Q: The target is an HD-GYP domain-containing protein from Betaproteobacteria.

Target sequence: MDGKGYPRGLTREQMSVPARMMGIADIFEALTARDRPYKKAKTLSESLFILGKMKNDNHIDPDVFDLFIREKIYLDYAKQFLEPEQLDEVDESKIPGYAP

Starting binder: RRVYELGPGDVSVDADGDVRASPNPRPSVVVVVDGDRARYYVKLRDGTVRSGDITPDDADDLVELLRRRPPTSPRFHLLLLLLAR

Structure prediction before any mutation:
Amino acid sequence: MDGKGYPRGLTREQMSVPARMMGIADIFEALTARDRPYKKAKTLSESLFILGKMKNDNHIDPDVFDLFIREKIYLDYAKQFLEPEQLDEVDESKIPGYAP
Amino acid sequence: RRVYELGPGDVSVDADGDVRASPNPRPSVVVVVDGDRARYYVKLRDGTVRSGDITPDDADDLVELLRRRPPTSPRFHLLLLLLAR
């Protein structure tokens, strides 16, 4: 990941693997969270679409992103923390930046 | 030899490297730093334990990142899922 993907302009070699992993965790939690009771939370597929666009914009470590999708980590997370109305069908071929 | 216990303490590693894990569904992590080597041990909600090698510097970062989040938080859980792969 180049320095453009982080607030401090750090290169990929300068960020630890745990920090890169936490970066995607922070982003995905923010995308899927219900901020307020009256506000509509994003569906799983909408959240993954946005995450993929962020990966293409170098905001996310590409190897962690690939792992997150390939190993279906997003699904394990979604089943535990997302509301049922957020759990829609995911077509991984439609996720920007993901090549299976 | 340094041992960091993160989460509710439902996983432990002794000096021989033997791992004990509680059957409860709470995720937990132990990070062991020994000289220039480090290893993490993640207990998932289903009680299984996964482990991996990590550098001591990355281990220190991992510990700090986990300490700043409640073990019940979605972010703590998501990081553990990523580590377990």

All structures and binding outcomes here are computed predictions, with nothing measured in an assay.

What do the binder replacements R45L, H77R and L81H do?

A: The variant is predicted to bind more weakly, so the starting binder remains the working design. L45 loses arginine's hydrogen bond to target Q80, while R77 keeps its own. H81 still meets target I73 and D76, but is more polar than leucine. Either the lost bond or the added polarity could be responsible.

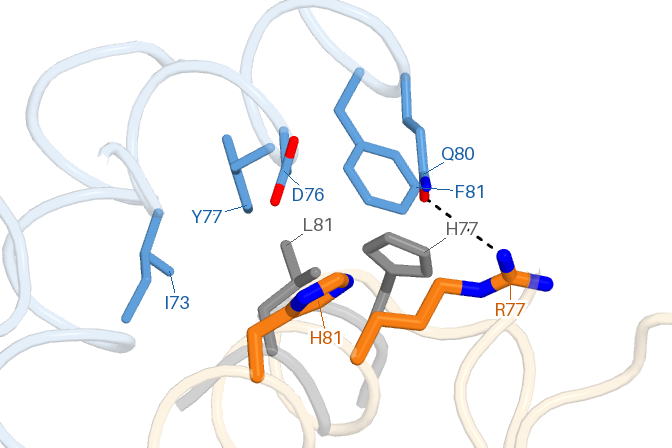
L81H and H77R near target I73, D76, Y77, Q80 and F81, with old side chains gray, new ones orange and target residues blue. Only one of the repeated predictions is pictured each time, with dashes for its possible hydrogen bonds; a bond that most other predictions lack is treated as absent in the text.

Q: What about R75Q, in the binder's second helix?

A: Predicted affinity rises, and this becomes the working design. Arginine forms salt bridges with target D26 and E29; glutamine gives them up but lies against both residues and A25. A shorter, neutral side chain may fit here better.

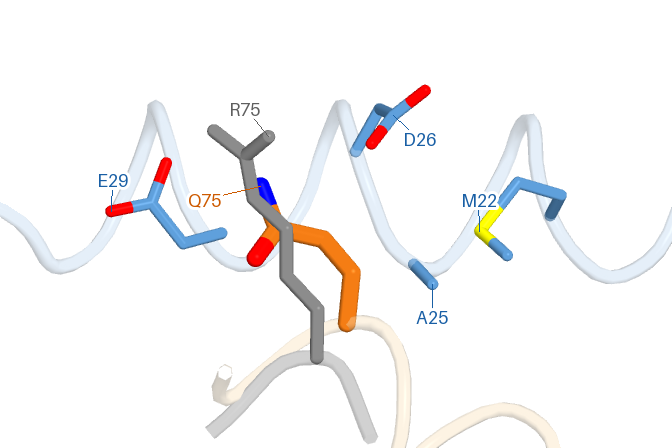
R75Q beside target M22, A25, D26 and E29.

Q: And Y41F, R69Y and R85Q together?

A: Predicted binding is greatly reduced, and the variant is dropped. No reliable bound arrangement emerges. In the working design, R69 pairs with target D26, R85 rests on target L67 and E71, and Y41 lies in a strand without steady target contact. The cause cannot be singled out.

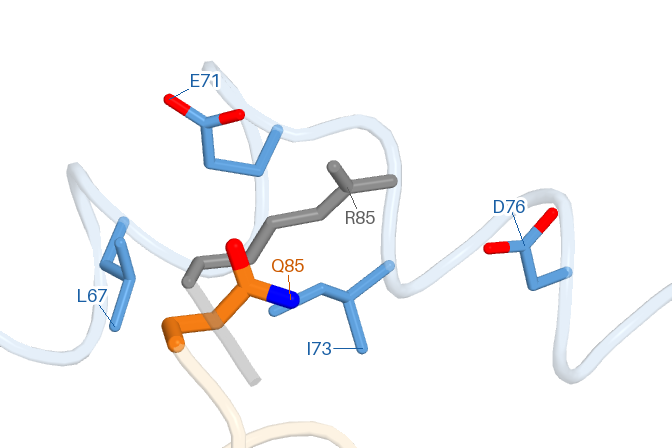
R85Q near target L67, E71, I73 and D76.

Q: What if R69Y and R85Q come with N24D instead?

A: This is a better predicted binder, and all three replacements carry forward. Y69 stays against target M22 and trades the D26 salt bridge for a hydrogen bond. Q85 adds contact with target I73, while D24 makes no lasting contact. The comparison casts suspicion on Y41F, although N24D also differs.

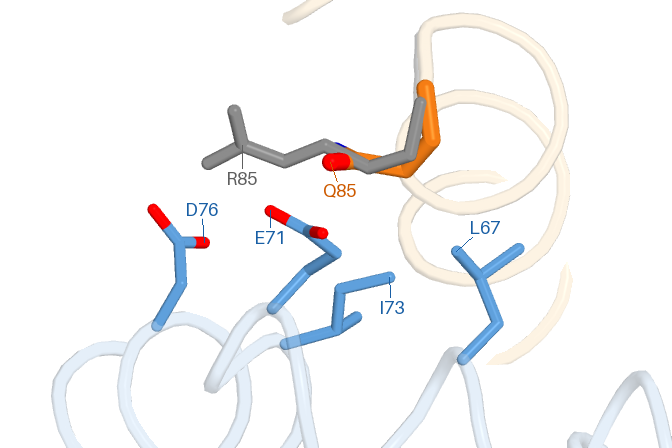
R85Q beside target L67, E71, I73 and D76.

Q: How do L6A, R26H and Y41F fare?

A: Predicted affinity falls sharply, so none is kept. These positions have no steady target contact before or after, yet the binder shifts and its D61 loses a hydrogen bond to target S16. Y41F is again present, suggesting that its hydroxyl supports the fold, but it is not isolated.

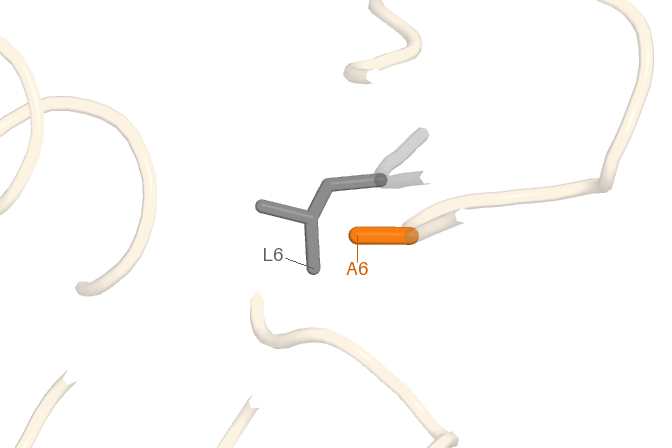
L6A, with the old binder overlaid on the new pose and no target residue close enough to show.

Q: What does L82M do alone?

A: Predicted binding is essentially unchanged, and leucine stays. L82 sits among target M21, V64, L67, F68 and I73. Methionine keeps M21 and I73 and reaches I24, losing the others. This hydrophobic pocket seems to accept different nonpolar shapes.

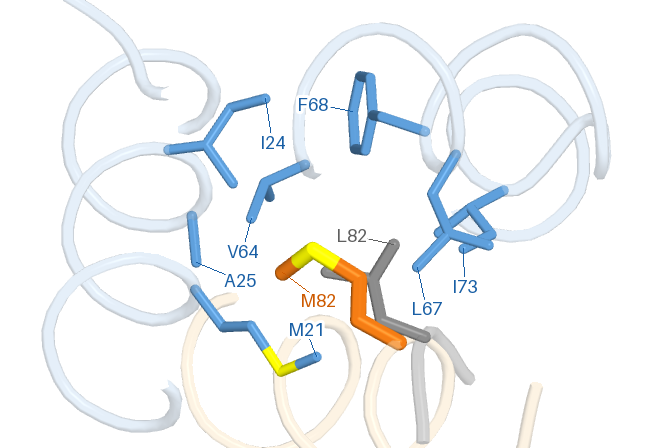
L82M among target M21, I24, A25, V64, L67, F68 and I73.

Q: And P23A, in a binder loop?

A: It is expected to hurt badly, so proline stays. The variant has no dependable placement on the target. P23 makes no steady target contact, so contacts do not explain this; its rigid ring may hold the loop in shape.

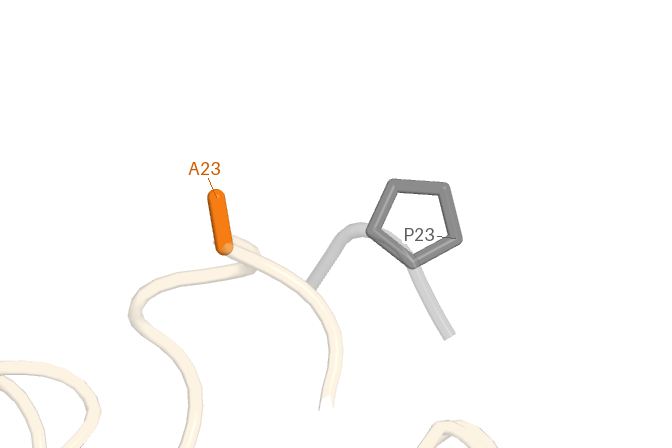
P23A overlaid on the earlier design's pose, with no target residue close enough to show.

Q: What happens with D61G, L83I and Q85K?

A: The variant is a far poorer predicted binder and is set aside. Its position on the target is uncertain. Glycine removes the side chain that hydrogen-bonds to target S16 and may loosen the first helix. L83 only grazes target M21, and lysine adds charge near target L67, E71 and I73. Any could contribute.

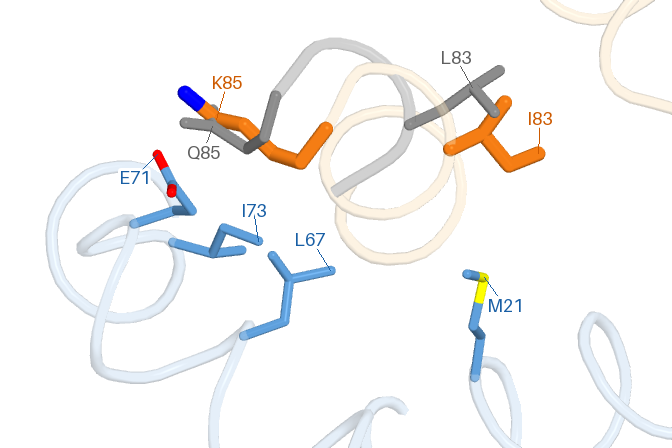
Q85K and L83I near target M21, L67, E71 and I73.

Q: What about L65M, P74I and L82N?

A: These are expected to hurt greatly and are not kept. The binder docks differently: M65 leaves target A19 and M22, and I74 leaves target E29 and F81. N82 merely brushes target Q14, V17 and M21. A polar amide plausibly suits the hydrophobic pocket poorly, though the other replacements may share the blame.

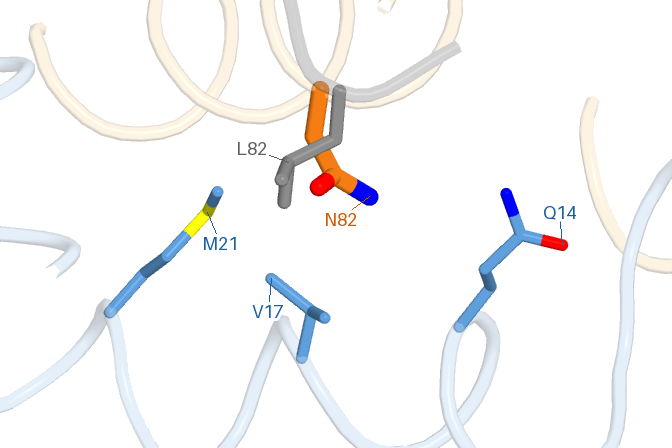
L82N near target Q14, V17 and M21, with the old binder overlaid on the new pose.

Q: And E5R, Y69R and L82M?

A: Predicted affinity stays about level, and the working design stands. R69 restores the salt bridge to target D26, M82 remains in the pocket, and R5 has no steady target contact. Position 69 apparently accepts either arginine or tyrosine, since both cover target M22 and engage D26.

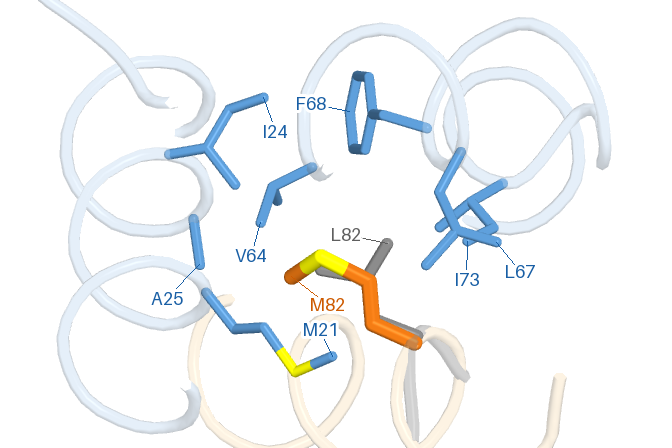
L82M within target M21, I24, A25, V64, L67, F68 and I73.

Q: How do L65I, L78I and Q85R turn out?

A: Predicted binding drops steeply, and the variant is discarded. No convincing complex is modelled. In the working design, L65 covers target P18, A19 and M22, and L78 meets target A25, F68 and Y77. Isoleucine branches nearer the backbone and may disturb these helical contacts, though the charge added at 85 cannot be excluded.

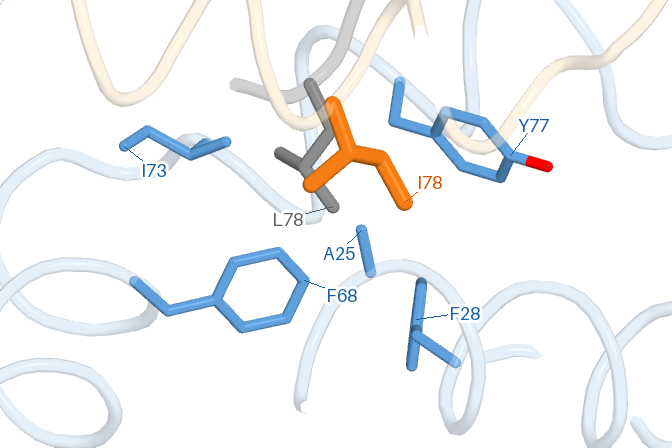
L78I near target A25, F28, F68, I73 and Y77.

Q: What do V11L, P27M and L82W do?

A: The variant is predicted to bind more tightly and becomes the working design. W82 keeps leucine's pocket contacts, adds target I24 and A25, and hydrogen-bonds to the backbone of target V64. Fuller filling of the pocket is the likeliest explanation, though L11 and M27, both without steady target contact, could help indirectly. Binder R45 also swaps its hydrogen bond to target Q80 for a salt bridge with D76.

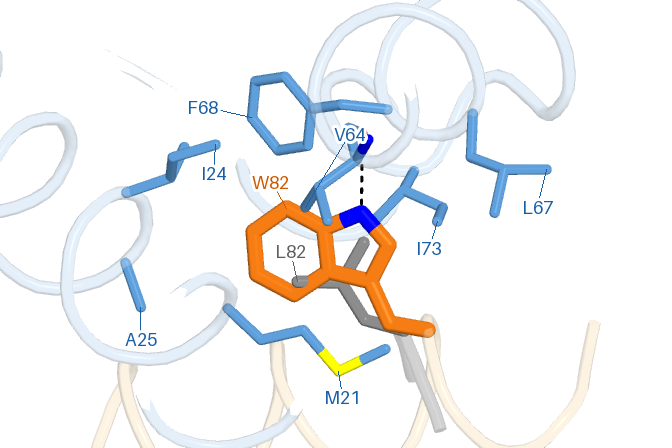
L82W among target M21, I24, A25, V64, L67, F68 and I73.

Q: What about Y69I, Q75E and L79R?

A: Predicted affinity falls a long way, so none carries forward. The binder finds no trustworthy docking position. Isoleucine cannot make Y69's hydrogen bond to target D26, glutamate would bring negative charge beside target D26 and E29, and arginine replaces a leucine nestled against target M21 and M22. Each is a plausible mismatch.

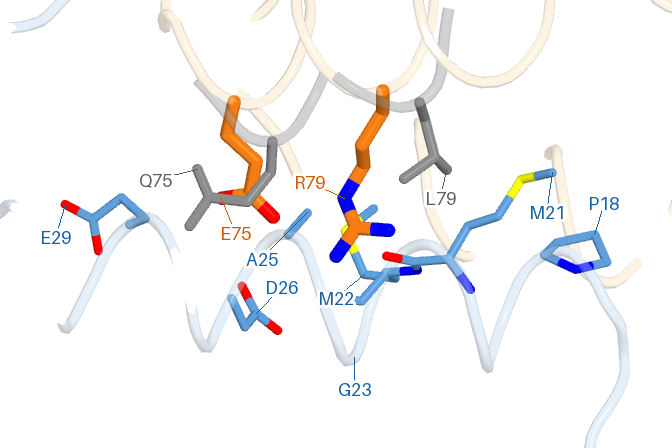
Q75E and L79R overlaid on the earlier design's pose, near target M21, M22, D26 and E29.

Q: And R45A, G52A and Q85R?

A: This is a poorer predicted binder, and it is dropped. A45 loses the salt bridge to target D76 and the contact with Q80, which may explain the decline. R85 meets target E71 and I73 as glutamine does, and position 52 has no steady target contact either way, though neither replacement is cleared.

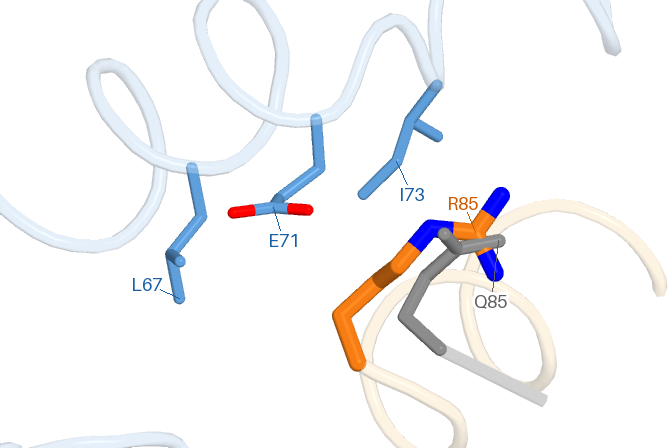
Q85R beside target L67, E71 and I73.

Q: What does E64R do in the first helix?

A: Predicted binding hardly changes, so glutamate stays. Neither side chain holds a contact with the target, which probably explains why reversing the charge is tolerated.

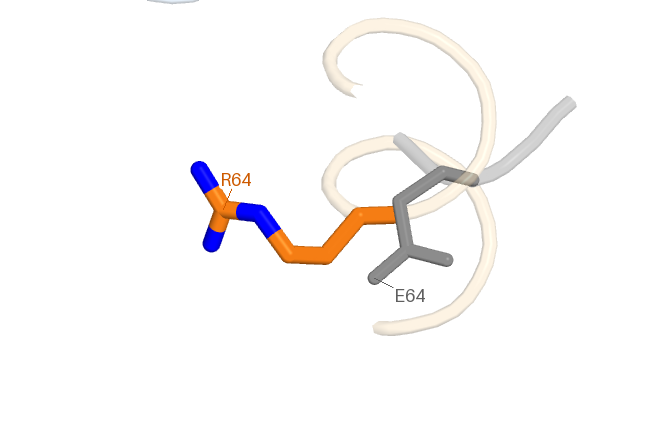
E64R, with no target residue close enough to show.

Q: And L83R?

A: It is predicted to bind much more weakly, so leucine stays. L83 has no steady target contact in the working design, and arginine only skims target V17 and M21. Charge beside those nonpolar residues may be costly, or leucine may support the binder's fold.

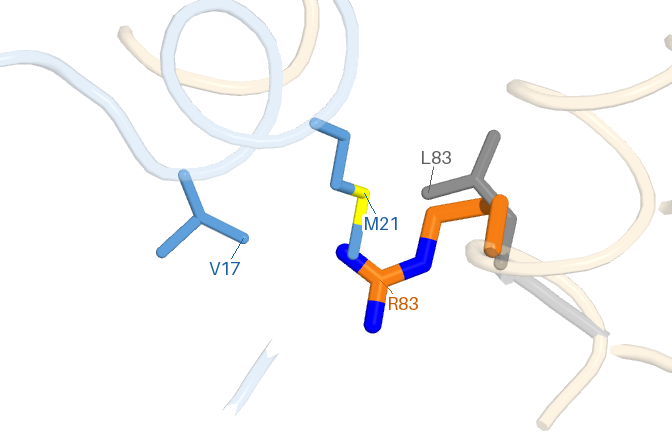
L83R near target V17 and M21.

Q: What happens with D58Q, L62A and L65V?

A: Predicted binding is severely reduced, and the variant is not kept. Its bound arrangement cannot be modelled reliably. All three original residues touch target P18, and L65 also covers A19 and M22. Shrinking both leucines probably leaves that surface poorly covered, though D58Q may matter too.

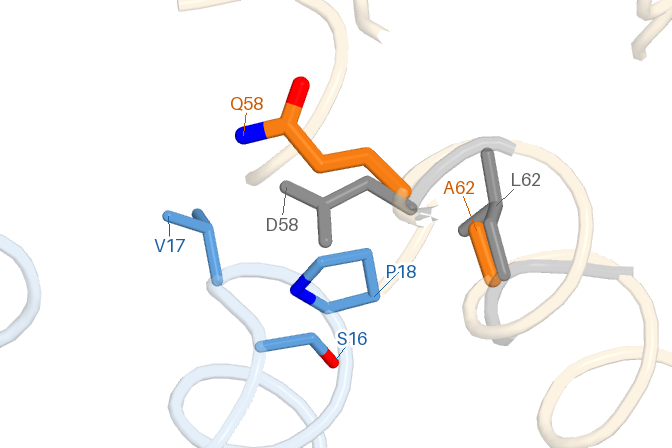
D58Q and L62A overlaid on the earlier design's pose, near target S16, V17 and P18.

Q: Which design is best overall?

A: The one carrying V11L, N24D, P27M, R69Y, R75Q, L82W and R85Q, a far better predicted binder than the start.

Its sequence: RRVYELGPGDLSVDADGDVRASPDPRMSVVVVVDGDRARYYVKLRDGTVRSGDITPDDADDLVELLRRYPPTSPQFHLLLLWLAQ

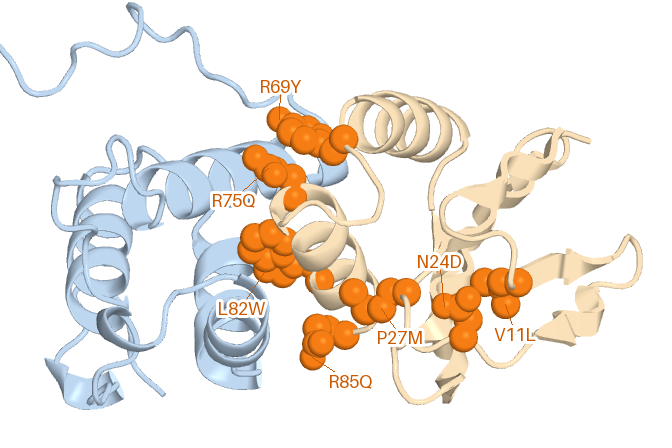
The final complex, with the target pale blue, the binder pale orange and side chains that differ from the start as orange spheres.

Q: What does this target want from a binder?

A: The predictions favor a hydrophobic second helix with polar edges. Position 82 wants a large nonpolar side chain for the target pocket around M21, V64, F68 and I73, with tryptophan in the best design. Binder L78, L79 and L81 pack nearby, P74 meets target Y77 and F81, and L62 and L65 in the first helix cover target P18.

At the edges, the favored design has neutral glutamine at 75 and tyrosine at 69 facing target D26, with arginine also tolerated at 69. Binder D61 engages target S16, R45 and H77 engage target D76 and Q80, and Q85 rests on target E71 and I73. Many of these preferences rest on grouped replacements and remain tentative.

The predictions disfavor P23A and L83R individually, so a residue without steady target contact is not necessarily free to change. Less directly, they argue against Y41F, shrinking or reshaping the interface leucines, putting polar groups on the hydrophobic patch, and adding negative charge near target D26 and E29.